# Reading a minibinder's interface with a CesT family chaperone

Our starting design is an 81-residue minibinder with four helices. It lies against a helix and neighboring strands of its target, a Tir chaperone protein (CesT) family protein from Verrucomicrobiaceae.

Target sequence: MNFISPPSTSLREALAVFCDEVGLSVPEPKPNGVYALWLEDHELRFSLQKNAQVILLGVIGRVDDLVARRQTSSQHLLTSCLTLHAARFSKLSGEEILSLEPETDELILWRSLAEQDLSIPTFLQAAEALVNELEFWKNWLTQS

Starting design: MSKEELAEEAIEIISKVLGISKEDAEEYVRRQRQAFGGAAYFFFALLIKIDEMKKEGVGDDEIPEKLAEYAEEIEEEYLEN

Folding the sequences together gives this model.
């Protein structure tokens, strides 16, 4: 009997299920292959990279907007965020990484999922975890 | 510790915590350095401190407060200007 590995789900197929679950249509990918969509007030981006990694990314907010809102400096904002991220790092169930998008000056969360591990359940779990983490960060950063 | 030493230690810790290869942890560290500049080393120092506290037997419930105290102590070292 030959071993037949089950085929992995494509990013588009997994995204279609996610969009259906949350009441959205699958967007057309941008020319660079990125799928971008809005779930409520969350901007989400999904892509397959050349190294066979699926990237899930969410936008927390623009640094200059957050600096103004919190009446702080960009450096103090960033060190505050990195301190909280470090404190939560060893307890995170997901693998979301806090980062900064330099071209847009956006504070972002992202994670990767190997294409070979991409399935409907693993994608939905990763997407849900990303959205939950975005909600945490936005709520924390908007508190006064 | 030097910036190179912080990055090297952080790679080991990140690989362990996230369960990823050292190669992938190196890429993570590289991306953090590009995104955050000097503040990346602040984050690496915090990860190293957490690892040290765990090795010393500090309970998980005490780590956040002790980390916050440490973060305040070293923040000035890593602030730009």
């Amino acid at each position: 009997m030959n071993f037949i590995s089950p085929p992995s789900t494509s990013l588009r197929e997994a995204l279609a299920v996610f969009c259906d679950e949350v009441g959205l249509s699958v967007p057309e990918p941008k020319p660079n292959g990125v799928y971008a969509l809005w779930l409520e007030d969350h901007e989400l981006r999904f892509s397959l990279q050349k190294n066979a990694q699926v990237i899930l990314l969410g936008v927390i907010g623009r640094v200059d907007d957050l600096v103004a809102r919190r009446q702080t400096s960009s450096q103090h904002l960033l060190t505050s965020c990195l301190t909280l991220h470090a404190a939560r790092f060893s307890k995170l169930s997901g693998e979301e990484i806090l980062s900064l998008e330099p071209e847009t000056d956006e504070l972002i969360l992202w994670r990767s999922l190997a294409e070979q591990d991409l399935s409907i359940p693993t994608f939905l779990q990763a997407a849900e975890a990303l959205v939950n983490e975005l909600e945490f960060w936005k709520n924390w950063l908007t508190q006064s | 510790m030097s910036k190179e030493e912080l990055a090297e230690e952080a790679i080991e810790i990140i690989s362990k915590v996230l369960g990823i290869s050292k190669e992938d942890a190196e890429e993570y560290v590289r991306r953090q350095r590009q995104a955050f500049g000097g503040a990346a080393y602040f984050f690496f120092a915090l990860l190293i401190k957490i690892d040290e506290m765990k090795k010393e037997g500090v309970g998980d419930d005490e780590i956040p407060e002790k980390l916050a105290e440490y973060a305040e102590e070293i923040e000035e070292e890593y602030l730009e200007n």

The binder's third helix lays F42, F43, L46, L47 and I50 along the target's helical stretch from T79 to F89. Its first helix meets target F89, its second covers the strands, and its fourth reaches target Q75 and H76.

All structures here are modeled, so every binding effect is a prediction, not a measurement. Each design mutates the parent sequence, meaning the best one so far. Residues belong to the binder unless marked as the target's.

## Design 1

Q: E75 hydrogen-bonds to target H76 and T79. What does E75A do?

A: It is predicted to be harmless, and the parent sequence stays. Alanine only grazes target Q75 and T79, while V17 gains target S90 and L18 gains target G94. The glutamate's hydrogen bonds appear dispensable.

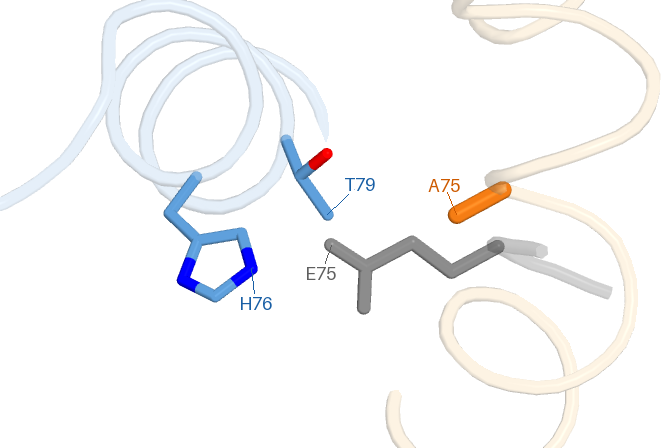
E75A beside target H76 and T79, with the old side chain gray, the new one orange and target residues blue. Dashes in these pictures mark polar contacts in a single prediction; the text goes by what most predictions agree on, which may be fewer bonds.

## Design 2

Q: L67 rests against target A86 and A87. What if L67V accompanies E75H, which replaces that same hydrogen-bonding glutamate?

A: Predicted affinity holds about level, and neither mutation is kept. V67 has no lasting target contact, H75 brushes target T79, and V17 gains target S90. These fourth-helix positions seem forgiving.

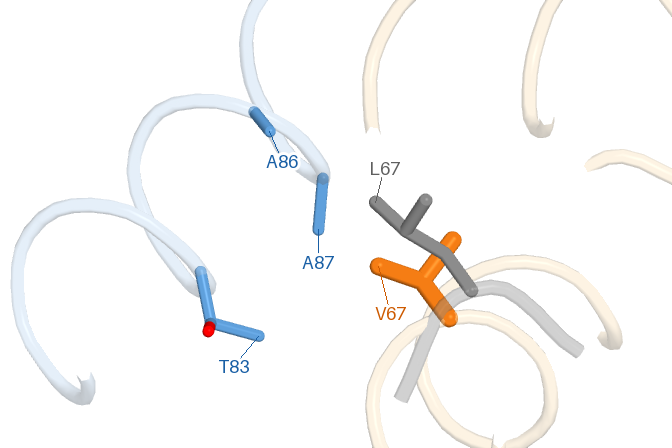
L67V with target T83, A86 and A87.

## Design 3

Q: R33, in the second helix, makes no consistent contact with the target. How does R33I fare?

A: Predicted affinity rises, and R33I joins the parent sequence. Isoleucine also stays off the target, and Q32 loses its hydrogen bond to the backbone of target L98. The contacts do not explain the gain.

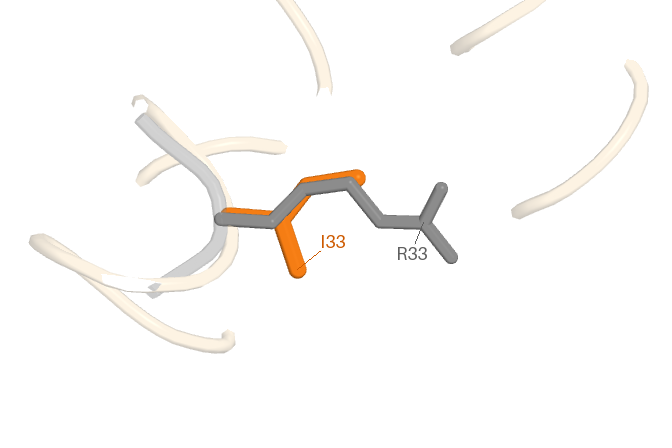
R33I, with no target residue near enough to draw.

## Design 4

Q: L18 touches target F89, and L79, in the binder's tail, touches target Q75 and T79. What follows from L18F with L79K?

A: Predicted affinity falls sharply. F18 still meets target F89, but F43 no longer does, and K79 keeps only target Q75. K54 gains a hydrogen bond to the backbone of target S90. The added ring may crowd its neighbors, though either mutation could be responsible.

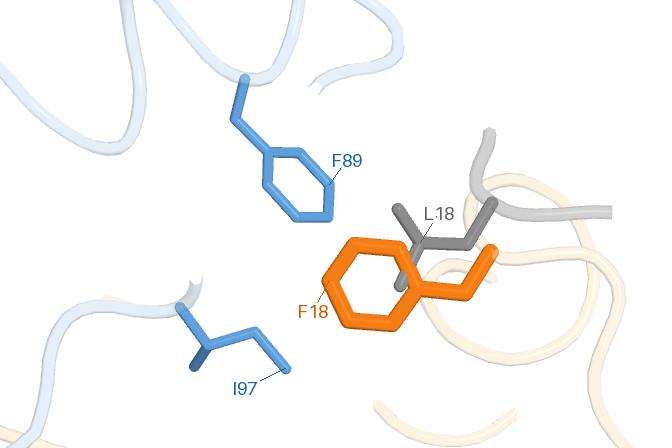
L18F near target F89 and I97.

## Design 5

Q: L47 lies against target A86 and F89, while E75 bonds to target H76 and T79. What about L47D with E75T?

A: The pair is predicted to be very harmful, and the binder cannot be placed reliably. Burying aspartate's charge in a nonpolar patch is a likely cause, since other E75 replacements are tolerated, but its effect is not isolated.

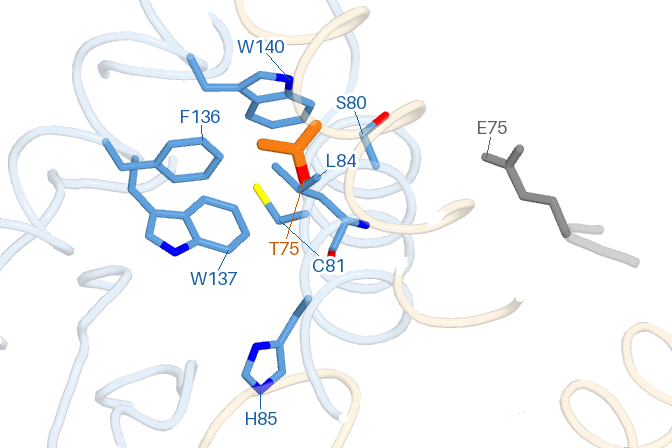
E75T, with the variant laid onto the earlier design's pose, and target S80, C81, L84, H85, F136, W137 and W140.

## Design 6

Q: A35 lightly brushes target S99 and L100 on a strand. What does A35Q bring?

A: It brings a large fall in predicted affinity. Q35 hydrogen-bonds to target S99, but packing is lost between F42 and target L82, F43 and target F89, and E75 and target T79. The longer side chain may prop the binder away from the target helix.

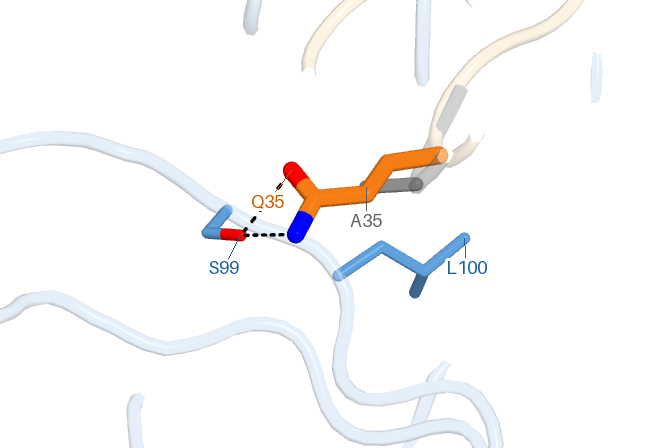
A35Q facing target S99 and L100.

## Design 7

Q: Y28 leans on target I97, and A35 skims target S99 and L100. How do Y28I and A35Y do together?

A: They are predicted to be strongly harmful. I28 meets target W110 instead, and Y35 covers target S99, L100 and P102. Despite other new contacts, F43 loses target F89, L67 loses target A86 and A71 loses target T83. Bulk at 35 may again be costly, though losing Y28 could matter too.

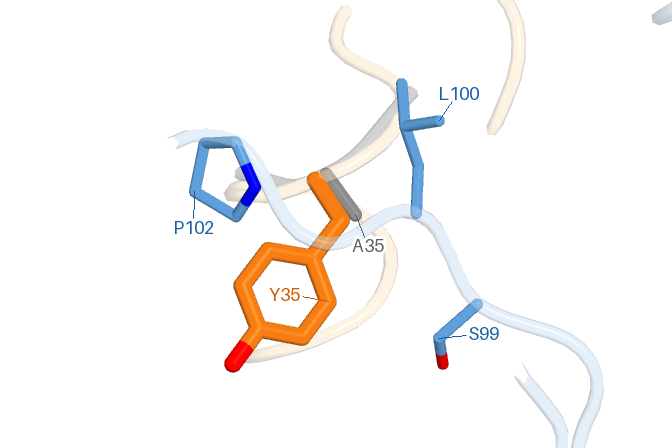
A35Y with target S99, L100 and P102.

## Design 8

Q: Suppose Y28W changes the ring on target I97, while L79V shortens the leucine on target Q75 and T79. Which way does the prediction move?

A: Predicted affinity falls a long way. W28 touches target I97 and W110, V79 makes a backbone hydrogen bond to target Q75, and F43 loses target F89. The larger ring may disturb nearby packing, but the two effects cannot be separated.

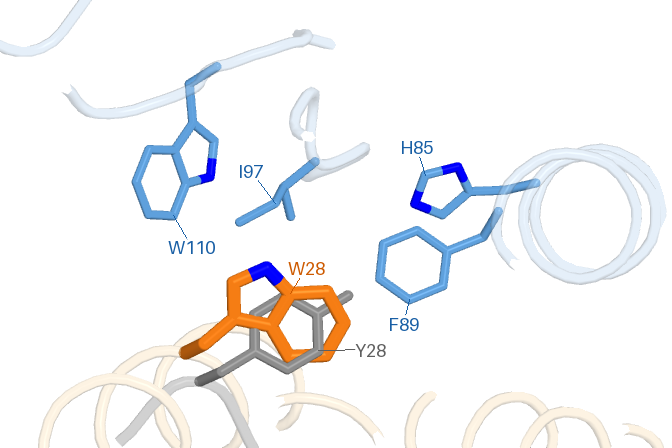
Y28W among target H85, F89, I97 and W110.

## Design 9

Q: What happens when L79H alone replaces the leucine beside target Q75 and T79?

A: The mutation is predicted to be harmful. Histidine touches and hydrogen-bonds to target Q75 but gives up target T79, and F43 parts from target F89. The new bond apparently does not repay the lost packing.

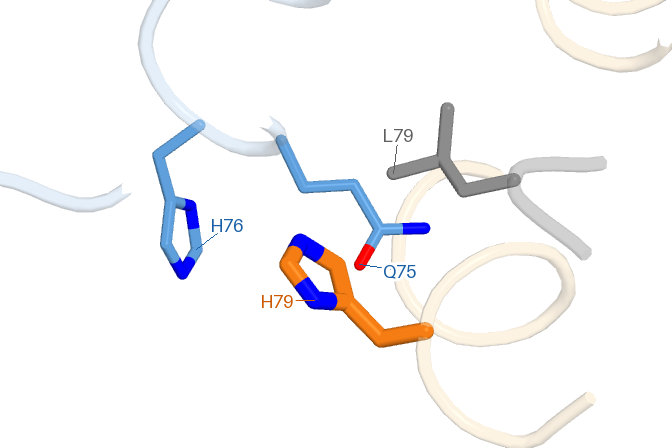
L79H by target Q75 and H76, with the old binder laid onto the new pose.

## Design 10

Q: F42 sits against target T79 and L82. What is the effect of F42L?

A: Predicted affinity falls steeply. Leucine keeps target T79 but misses target L82. A71 also loses target T83, and E75 its bond to target H76. This site seems to need the ring's reach as well as its nonpolar character.

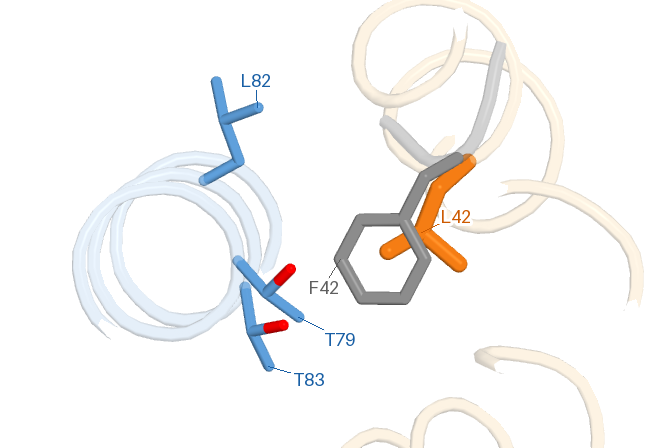
F42L against target T79, L82 and T83.

## Design 11

Q: F43 contacts target L82, H85, A86 and F89, and L46 contacts target T83 and A86. What comes of F43M with L46Y?

A: This combination is predicted to be severely harmful, and no trustworthy arrangement of the complex emerges. Removing one central ring and adding another may spoil the fit, although neither mutation can be singled out.

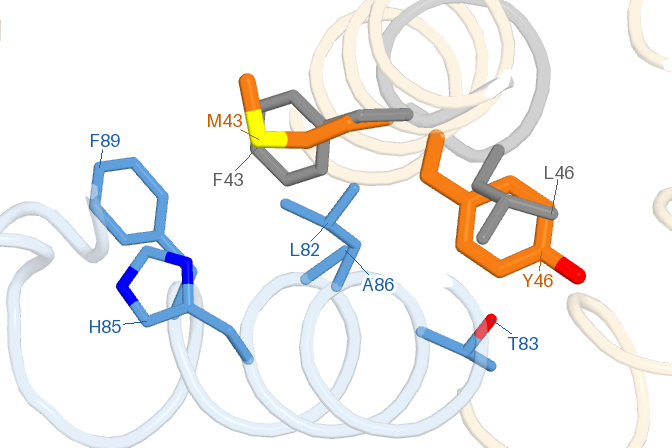
F43M and L46Y with target L82, T83, H85, A86 and F89.

## Design 12

Q: Q32 grazes target I97, L98 and S99, while F42 meets target T79 and L82. What if Q32L and F42L come together?

A: The fall in predicted affinity is large. L32 finds no steady partner, and L42 only skims target T79 and T83. A71 loses target T83, and E75 its bond to target T79. F42L is costly alone, so Q32L's contribution remains unclear.

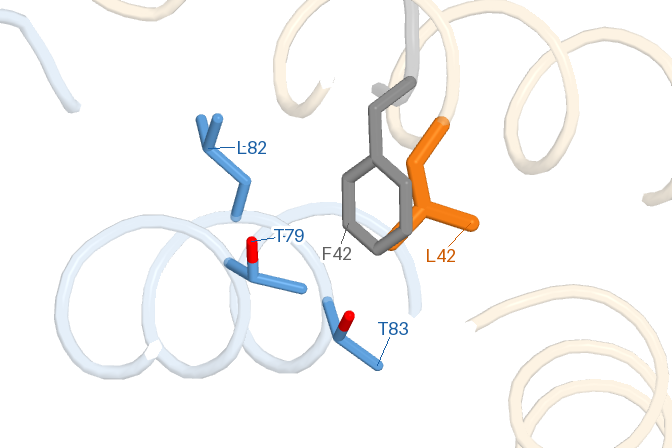
F42L beside target T79, L82 and T83.

## Design 13

Q: L46 nestles against target T83 and A86. How does its isomer fare in L46I?

A: The swap is predicted to be very harmful. I46 retains only target A86, which L67 now loses. Isoleucine branches closer to the backbone, so shape probably matters here even when size is unchanged.

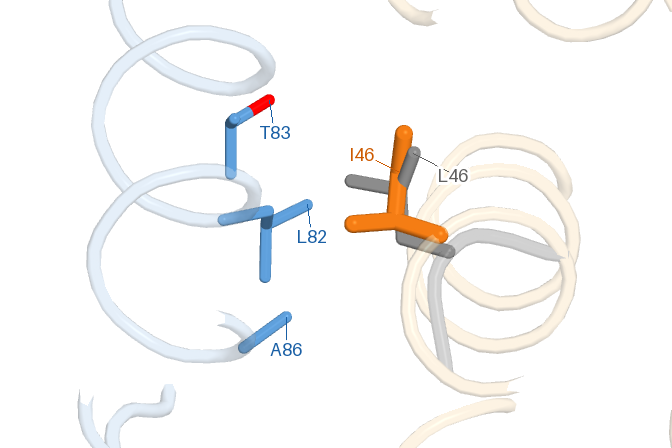
L46I with target L82, T83 and A86.

## Design 14

Q: Y28 touches target I97, and E75 bonds to target H76 and T79. What do we expect from Y28W with E75H?

A: Predicted affinity falls sharply, and the binder shifts position. W28 keeps target I97, H75 touches target T79 without hydrogen bonding, and F43 loses target F89. Suspicion rests on tryptophan, shared with design 8, although it is never tested alone.

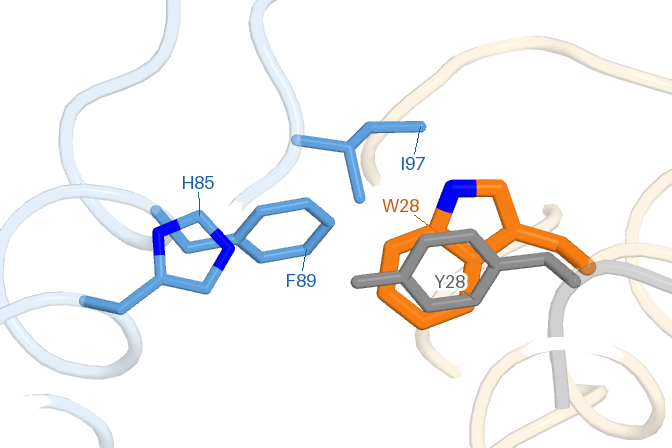
Y28W near target H85, F89 and I97.

## Design 15

Q: A39, in the third helix, just reaches target L82, and L79 rests on target Q75 and T79. What about A39L with L79A?

A: The pair is predicted to be helpful, and both mutations enter the parent sequence. L39 settles against target Q75 and L78, while A79 only brushes target Q75. Leucine plausibly fills spare room beside the target helix, but the credit belongs to the pair.

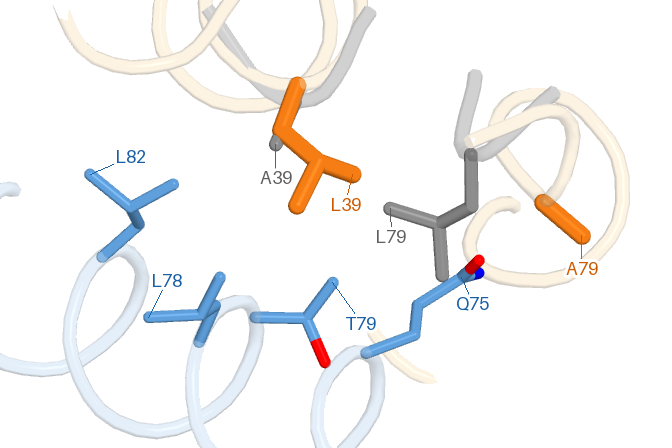
A39L and L79A with target Q75, L78, T79 and L82.

## Design 16

Q: V17, in the first helix, touches target F89 and S90. What does V17I change?

A: Predicted affinity scarcely moves, so valine stays. Isoleucine meets the same partners, and L39 adds target T79. There seems to be room for the extra carbon but little reward.

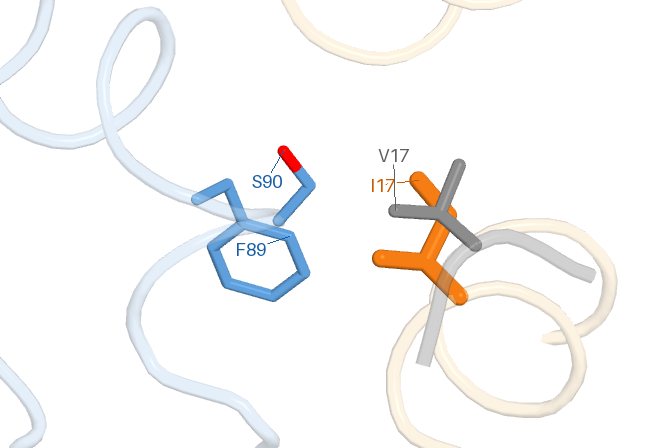
V17I beside target F89 and S90.

## Design 17

Q: F36 spans target L82 on the helix and target L98, S99 and L100 on a strand. What happens when F36Y adds a hydroxyl?

A: Predicted affinity falls greatly. Y36 loses target L98, and Y28 loses a hydrogen bond to target H85. The polar hydroxyl probably fits poorly in this leucine-lined pocket.

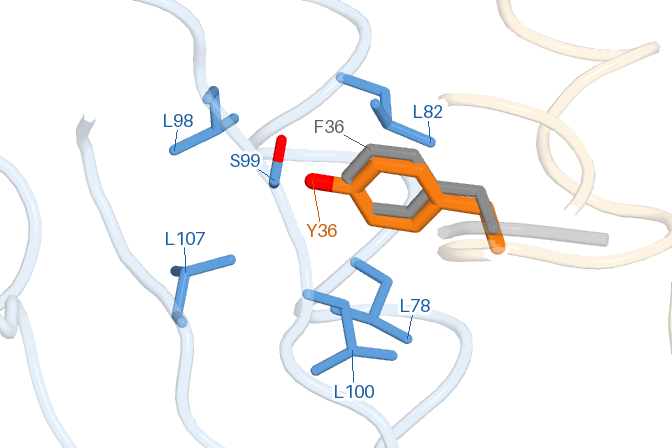
F36Y among target L78, L82, L98, S99, L100 and L107.

## Design 18

Q: L47 presses against target A86 and F89. How does L47A turn out?

A: It is predicted to be harmful. Alanine makes no lasting target contact, and F43 also loses target F89. Leucine's length likely helps hold this nonpolar cluster together.

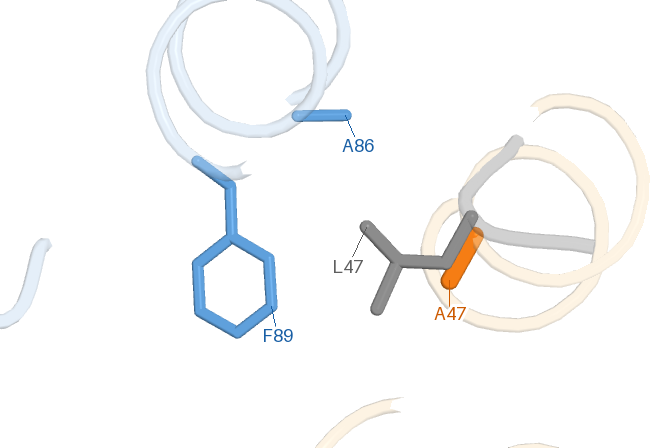
L47A opposite target A86 and F89.

## Design 19

Q: R31 lies against target W110 on a strand. What does R31I do?

A: The mutation is predicted to be harmless, with no clear gain, and is not kept. Isoleucine also rests on target W110, suggesting that this contact does not need arginine's charge.

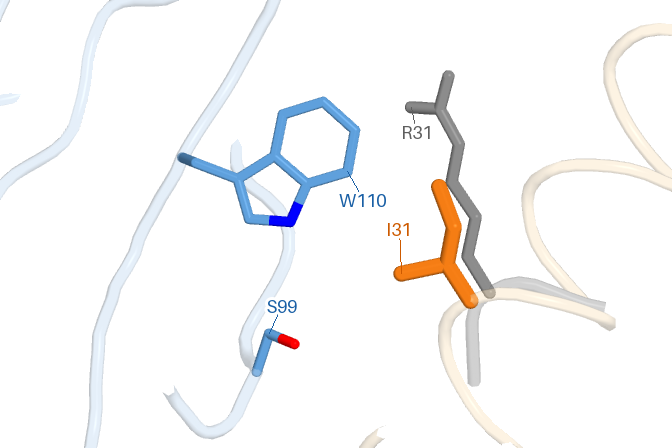
R31I with target S99 and W110.

## What this target wants from a binder

The best sequence overall is design 15, carrying R33I, A39L and L79A. Its predicted affinity is far above the starting design's, and its interface is modeled with confidence.

Final design: MSKEELAEEAIEIISKVLGISKEDAEEYVRRQIQAFGGLAYFFFALLIKIDEMKKEGVGDDEIPEKLAEYAEEIEEEYAEN

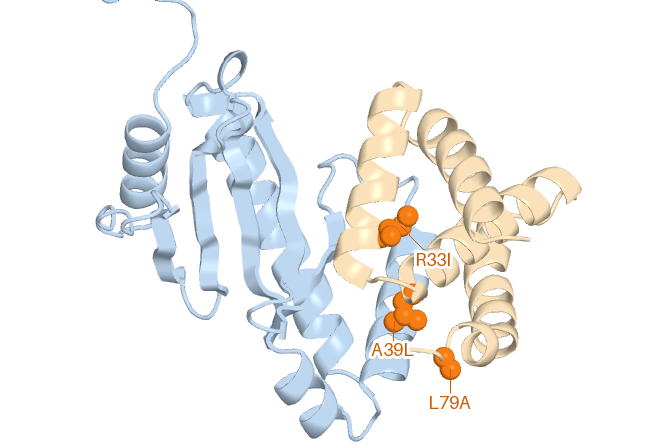
The whole final complex, with the target pale blue, the binder pale orange and the side chains changed by R33I, A39L and L79A as orange spheres.

The predictions favor a closely fitted nonpolar face along target L82, T83, A86 and F89. Single mutations support phenylalanine at binder positions 36 and 42, leucine at 46 and 47, and a small residue at 35. F43 and Y28 also look worth keeping, though that evidence comes from paired mutations. Many designs with lower predicted affinity lose the contact between F43 and target F89.

The predictions also favor leucine at 39 together with alanine at 79, and isoleucine at 33 for reasons the contacts leave open. Positions 17, 31, 67 and 75 tolerate some change.

They argue against a hydroxyl at 36, bulk at 35, shorter side chains at 42 or 47, branching near the backbone at 46, histidine at 79, and probably charge at 47 or tryptophan at 28. In these models, preserving the central packing appears to count for more than adding a hydrogen bond at its edge.